Biochemist: A phenylalanine on one of the target's helices lies among several binder side chains. Its protein is TsaE from Alphaproteobacteria, which takes part in tRNA threonylcarbamoyladenosine biosynthesis.

The target sequence is MHNLQKTFTTYSEEETALVAQDIAGFLKPRDVILLKGELGAGKSTFARALIQALCAEHTEVPSPTFTLVQTYETPNFVVWHFDLYRLNHQQEIYELGIEEAYASGVCLIEWPERLGTALPKAYLEIELSYGDHENERILCLTQR

The starting minibinder, 65 residues long, is SGLAVMVSLMEYVGNPVVLQRAARLMSEEGYSPREVLQQLAKEASGELREKIEEALRIYEEEAAQ

A model of the two together, with the target as the first chain:
Amino acid sequence: MHNLQKTFTTYSEEETALVAQDIAGFLKPRDVILLKGELGAGKSTFARALIQALCAEHTEVPSPTFTLVQTYETPNFVVWHFDLYRLNHQQEIYELGIEEAYASGVCLIEWPERLGTALPKAYLEIELSYGDHENERILCLTQR
Amino acid sequence: SGLAVMVSLMEYVGNPVVLQRAARLMSEEGYSPREVLQQLAKEASGELREKIEEALRIYEEEAAQ
Repeated sequence: MHNLQKTFTTYSEEETALVAQDIAGFLKPRDVILLKGELGAGKSTFARALIQALCAEHTEVPSPTFTLVQTYETPNFVVWHFDLYRLNHQQEIYELGIEEAYASGVCLIEWPERLGTALPKAYLEIELSYGDHENERILCLTQR
Repeated sequence: SGLAVMVSLMEYVGNPVVLQRAARLMSEEGYSPREVLQQLAKEASGELREKIEEALRIYEEEAAQ
């Protein structure tokens, strides 16, 4: 199985946000983005930049750490932002509306390791990690 | 999918202008992923065209599976 993959390095939050903005231009209904990475690696910055590119620059994007899901209206689709860090039971994913999100929206999922059997067949995986230098991040994009 | 086109262009072409053009072809003009790559190849020349054609070949190999 061949996976399309691209790895690159960013040197600031602004550069990471630009990657998110580029990705936003390619999104269509039923697209799924999985965000992986260590705590503090930039997942929240990436998610905020992506959602703001799709909605409006001033859109408030609070982390759905406790609510587990937040939705955002765009002209073309609804963005479903999941943060599964505090998920208690895998079955809760279905109660959050993941099937509806997969069928008609665009999904941005933090901590996707918690998806289990809810993992879709196709997705863009984005892994953010620290680089060797201050503010350096490594982004690994994999289309599966 | 469009995300596969994006990754293919990022990996095999690495040109910001091409990436922006691809995004507009998809979002504003409704091109399918294959149509985007074909159109970009028509618009390009020389080494850039060769890179885009490689991205198209890889995309088509993945789609055939």

Structural biologist: That is target Phe26. The site also takes in strand and loop residues near both ends of the target chain. All the structures and binding changes we discuss are computed, not measured.

Biochemist: The first round shortens binder Leu3, which rests against target Leu27, Asp31 and Leu124. Does the L3V variant lose affinity for the target?

Structural biologist: Yes, a large loss is predicted. The variant cannot be placed reliably, so its contacts are unknown. Valine may be too short to span those residues.

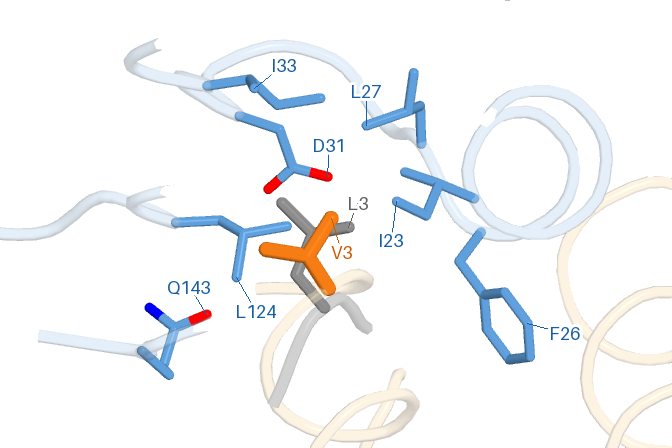
L3V near target Leu27, Asp31 and Leu124, with the old side chain gray, the new one orange and target residues blue. Here and below, any dashes link polar atoms that lie close in one sampled model; the discussion ignores those that don't recur across predictions.

Biochemist: Also in the binder's first helix, Glu11 lies against target Lys6. Would E11D make the binder better?

Structural biologist: Probably not; it looks worse. No dependable arrangement emerges, but aspartate keeps the charge while losing a methylene, which suggests that reach matters.

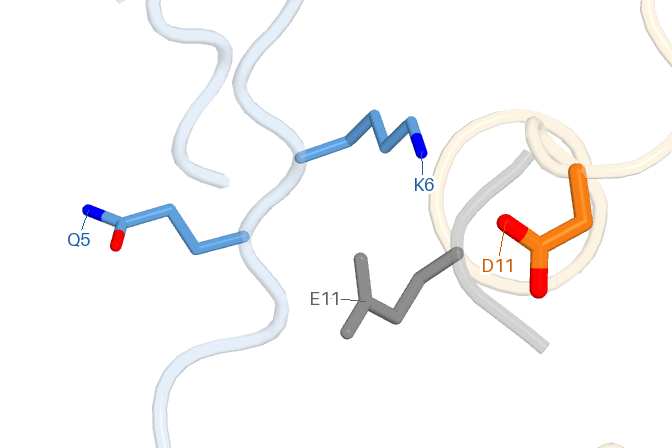
E11D laid onto the earlier design's pose, beside target Gln5 and Lys6.

Biochemist: Ser8, in the same helix, touches target Leu4. What happens to binding when the binder carries S8I?

Structural biologist: It probably improves greatly, and this becomes the running best. Ile8 still meets target Leu4, while binder Ile58 loses its contact there. A branched hydrocarbon presumably covers leucine better than a small hydroxyl side chain does.

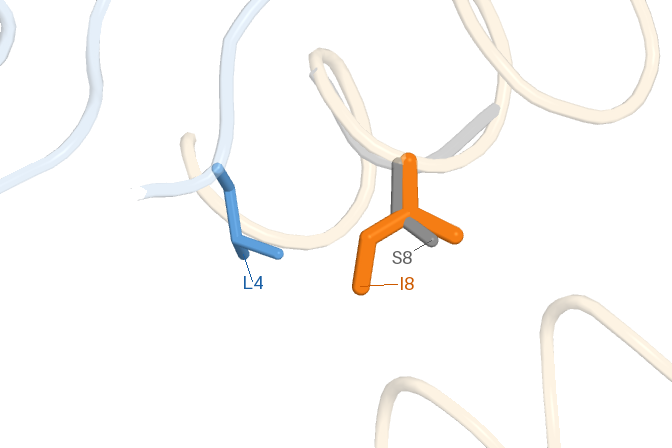
S8I beside target Leu4.

Biochemist: Binder Met6 sits against Ile23 and Phe26 on the target helix. Does the M6Q variant lose affinity?

Structural biologist: Yes, predicted affinity falls sharply, and the binder's position becomes uncertain. Glutamine is similar in length, so the likely problem is putting a polar amide against two nonpolar side chains.

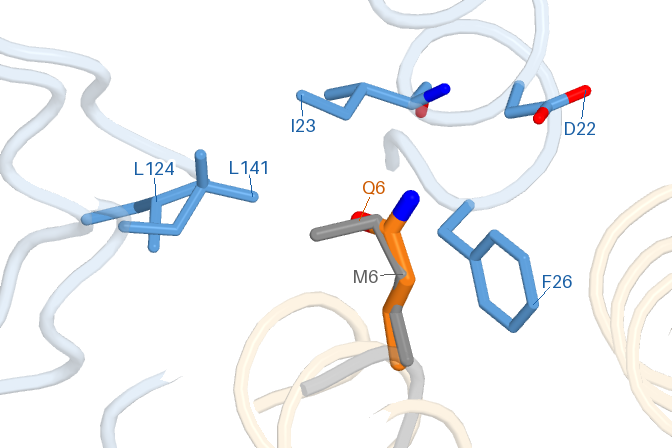
M6Q with target Ile23, Phe26 and their neighbors.

Biochemist: Glu61, in the binder's fourth helix, only grazes target His2. Would E61A make the binder better?

Structural biologist: Probably not; it looks unchanged, so Glu61 stays. Alanine makes no lasting target contact, and the glutamate apparently has little to give up.

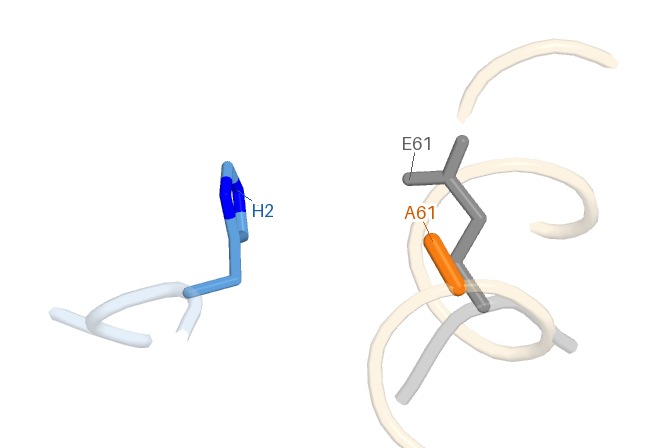
E61A near target His2.

Biochemist: In the binder's second helix, Gln20 brushes target Asp22. What happens to binding with Q20M?

Structural biologist: It probably deteriorates badly. Methionine finds no consistent partner on the target. A polar residue may suit this edge better, but the contacts do not explain so large a loss.

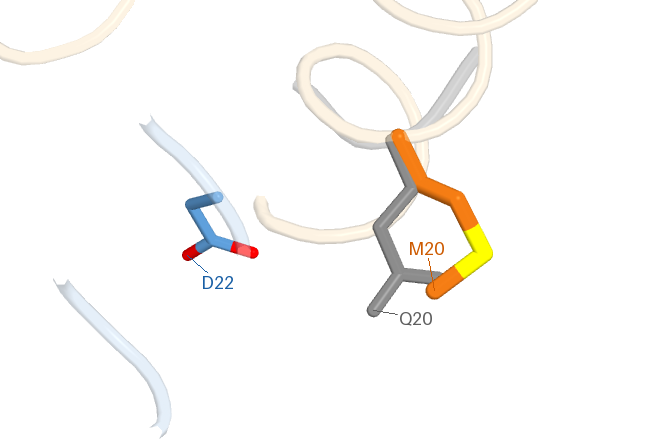
Q20M near target Asp22.

Biochemist: Back in the first helix, binder Val7 contacts target Leu4 and Gln5. Does V7M cost affinity?

Structural biologist: Yes, a loss is predicted. Met7 keeps both partners and reaches target Leu124 and Leu141, while binder Ser27 and Glu62 pick up target Gly25 and Met1, respectively. However, binder Ile8 leaves target Leu4, and binder Glu11 loses the packing and salt bridge it has with target Lys6 in the running best. The long side chain may gain its contacts at its neighbors' expense.

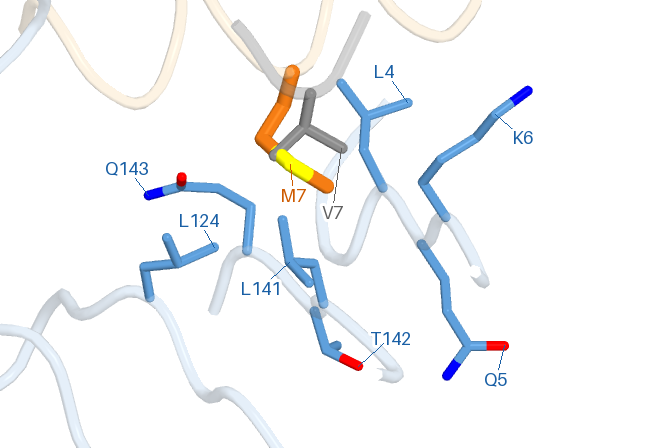
V7M among target Leu4, Gln5, Lys6, Leu124 and Leu141.

Biochemist: Binder Ala4 has only glancing contact with target Leu4 and Gln143. Would A4G improve the binder?

Structural biologist: Probably not; it looks level, and alanine is kept. Glycine skims the same two residues, so the methyl group seems to add little in this design.

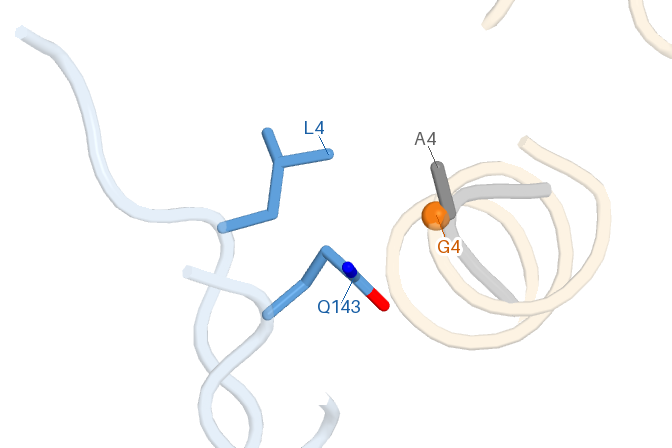
A4G beside target Leu4 and Gln143.

Biochemist: Ala23, in the binder's second helix, lies against target Gly25 and Phe26. What happens when the binder carries A23R?

Structural biologist: Binding probably weakens. Arginine keeps those contacts and forms a salt bridge with target Asp22, but binder Leu19 loses its contact with that aspartate. Extra bulk may disturb the close approach of the helices by more than the charge pair repays.

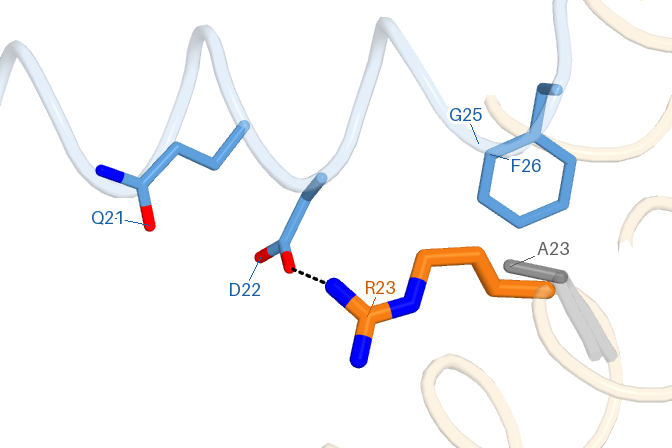
A23R with target Asp22, Gly25 and Phe26.

Biochemist: V7N puts an amide where binder Val7 meets target Leu4 and Gln5. Does this variant lose affinity?

Structural biologist: Yes, the computed loss is large. Asn7 keeps target Leu4 and hydrogen-bonds to target Gln143, and new contacts appear elsewhere. But binder Ile8 comes off target Leu4, and binder Met10 and Glu11 no longer lie against target Lys6. Satisfying the amide may shift the helix out of its favorable fit.

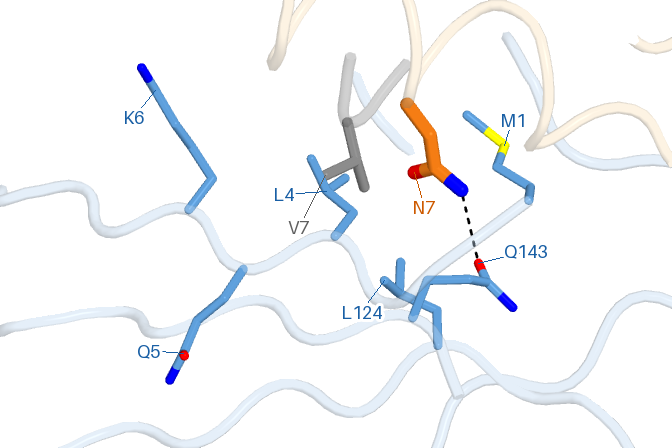
V7N among target Leu4, Gln5, Lys6 and Gln143.

Biochemist: In the running best, Glu62 of the fourth helix touches target Leu4. Would E62W make the binder better?

Structural biologist: Probably, yes, and it joins S8I in the running best. Trp62 contacts both Leu4 and Gln143 on the target, although binder Met10 loses target Leu141. The broad indole ring likely covers this patch better than a carboxylate can.

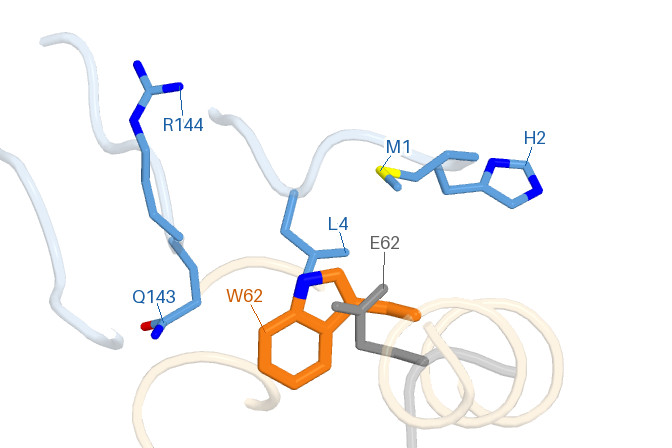
E62W with target Leu4, Gln143 and nearby residues.

Biochemist: Binder Met26, in the second helix, leans on target Phe26 and Lys28, with a backbone hydrogen bond to the lysine. What happens to binding with M26D?

Structural biologist: It probably stays level, so methionine remains. Aspartate still touches target Phe26 and now forms a salt bridge with target Lys28, while binder Ser27 hydrogen-bonds to the backbone of target Gly25. These polar gains may offset what methionine provides.

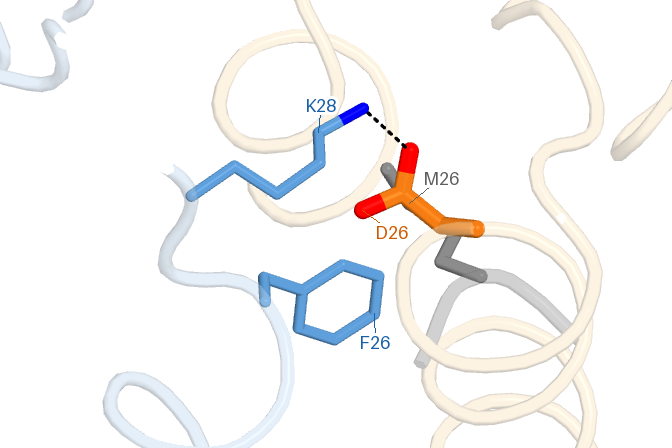
M26D beside target Phe26 and Lys28.

Biochemist: L3V comes up again, now alongside S8I/E62W, with binder Leu3 still against target Leu27, Asp31 and Leu124. Is affinity lost in this setting?

Structural biologist: Yes, it is expected to drop. Of those partners, valine retains only target Leu124, which supports the idea that this position needs leucine's reach.

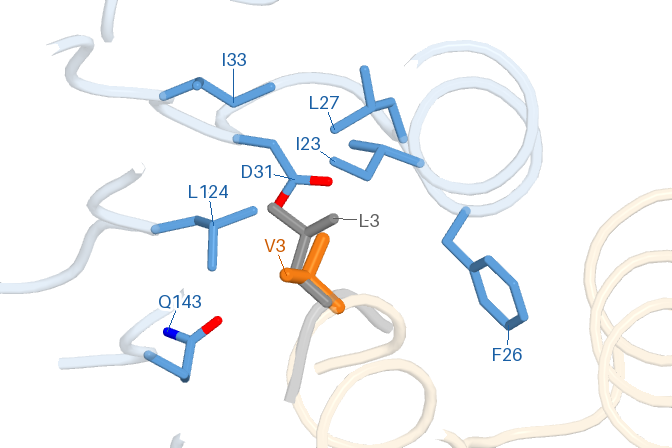
L3V with target Leu27, Asp31, Leu124 and their surroundings.

Biochemist: Binder Ala4 now sits against target Gln143. Would A4R make the binder better?

Structural biologist: Probably not; it looks much worse. Arginine contacts target Leu4 and Gln143, and binder Trp62 loses its hold on that glutamine. The two large side chains may compete for space, a problem glycine would not pose.

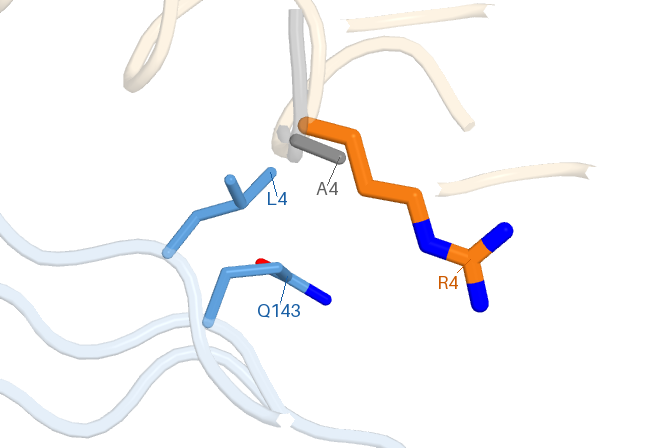
A4R beside target Leu4 and Gln143.

Biochemist: Binder Glu61 has no persistent target partner in the running best. What happens to binding with E61L?

Structural biologist: It probably holds steady, and the mutation is not carried forward. Leucine, like alanine, fails to engage the target, so this position seems to lie outside the working interface.

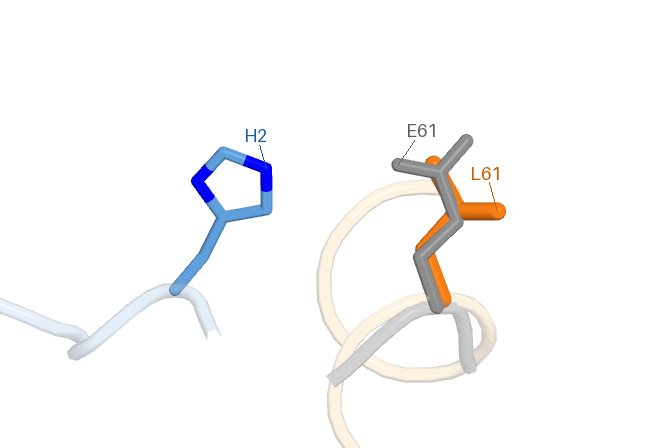
E61L near target His2.

Biochemist: Binder Glu11 lies along target Lys6 and forms a salt bridge with it. Does the E11Y variant lose affinity?

Structural biologist: Yes, a great deal, by prediction. Tyrosine touches the lysine but cannot form the salt bridge, and binder Met10 loses that lysine too, though binder Leu3 gains target Phe26. Taken with E11D, this suggests a need for both negative charge and sufficient length.

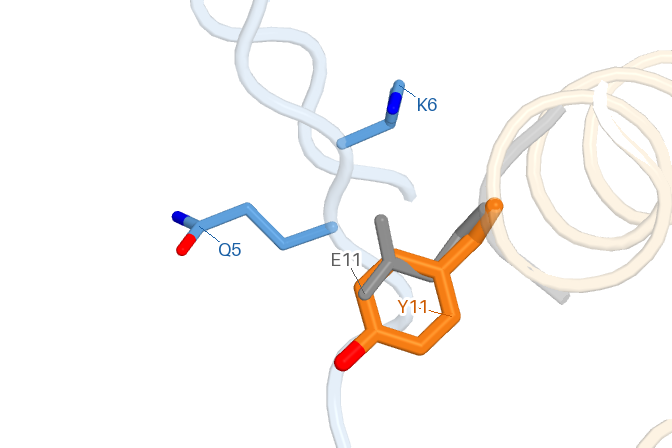
E11Y beside target Gln5 and Lys6.

Biochemist: A23Y places a ring where binder Ala23 meets target Gly25 and Phe26. Would that improve the binder?

Structural biologist: Probably not; it looks far worse. Tyrosine keeps both partners and binder Leu3 gains target Phe26, but binder Leu19 again parts from target Asp22. Arginine and tyrosine differ in chemistry yet share that effect, so size is the likely cause.

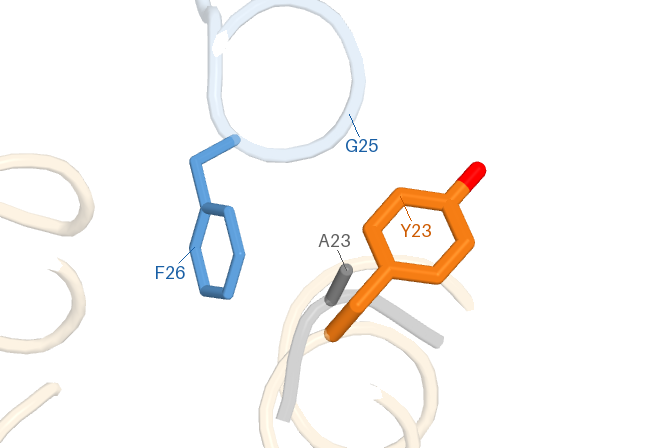
A23Y beside target Gly25 and Phe26.

Biochemist: V7I adds one carbon to binder Val7, which still contacts target Leu4 and Gln5. What happens to binding?

Structural biologist: It probably stays about the same, and valine is retained. Isoleucine keeps both contacts and adds target Gln143, which binder Ala4 gives up. That looks like an even trade.

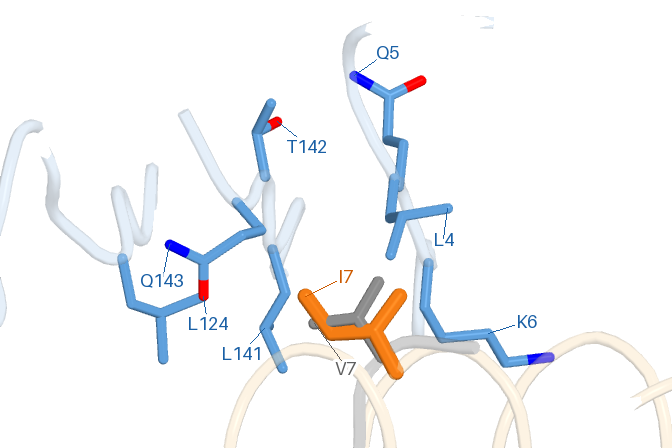
V7I among target Leu4, Gln5 and Gln143.

Biochemist: V7L replaces that same valine, against target Leu4 and Gln5, with a side chain that branches farther out. Does it lose affinity?

Structural biologist: No, predicted affinity is preserved, and the running best stands. Leucine keeps target Leu4 and exchanges target Gln5 for Leu124, Leu141 and Gln143, while binder Ala4 again loses target Gln143. Branched hydrocarbons seem to fit without unseating binder Ile8 or Glu11, unlike methionine and asparagine.

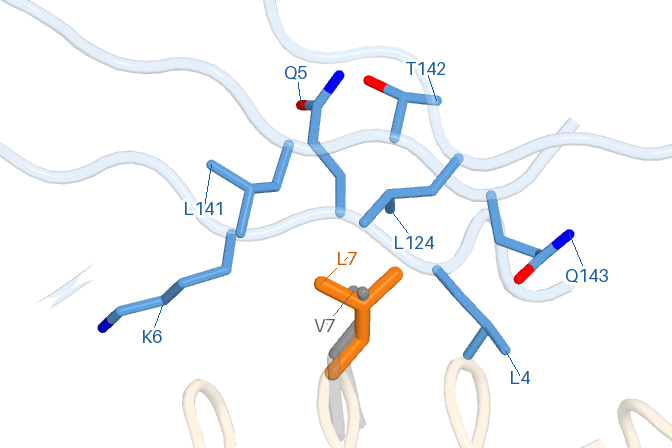
V7L among target Leu4, Leu124, Leu141 and Gln143.

Biochemist: Which design comes out best overall?

Structural biologist: The S8I/E62W variant, which is predicted to bind far better than the start and has a confidently modelled interface.

Its sequence is SGLAVMVILMEYVGNPVVLQRAARLMSEEGYSPREVLQQLAKEASGELREKIEEALRIYEEWAAQ

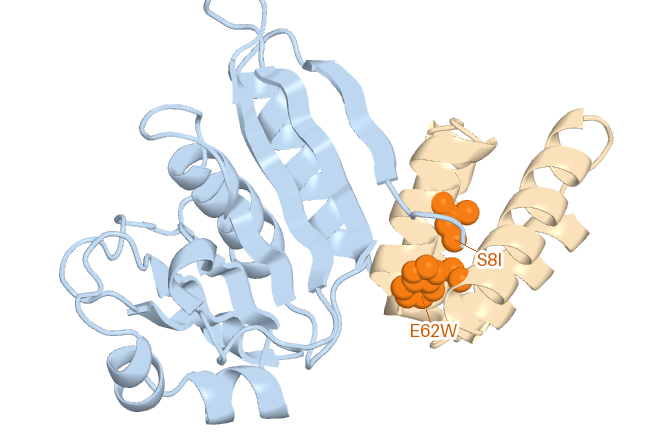
The whole final complex, with the target pale blue, the binder pale orange and the S8I/E62W side chains as orange spheres.

Biochemist: So what does this target want from a binder?

Structural biologist: The predictions favor nonpolar cover over two patches. Target Leu4 is met by binder Ile8, Trp62 and a branched hydrocarbon at position 7, whether valine, isoleucine or leucine. Target Phe26 is surrounded by binder Met6, Leu19, Ala22, Ala23 and Met26, though the leucine and Ala22 are never varied here. Beside these patches, binder position 3 favors leucine's reach, and position 11 favors a glutamate paired with target Lys6. Binder position 26 also accepts aspartate, and position 61 seems indifferent.

They argue against polar amides at binder positions 6 and 7, methionine at 7, shorter side chains at 3 and 11, tyrosine at 11, and bulk at 4 and 23. They also favor keeping binder Gln20, for reasons that remain unclear. A new contact, even a salt bridge, is not expected to help if it unseats neighbors that already fit well.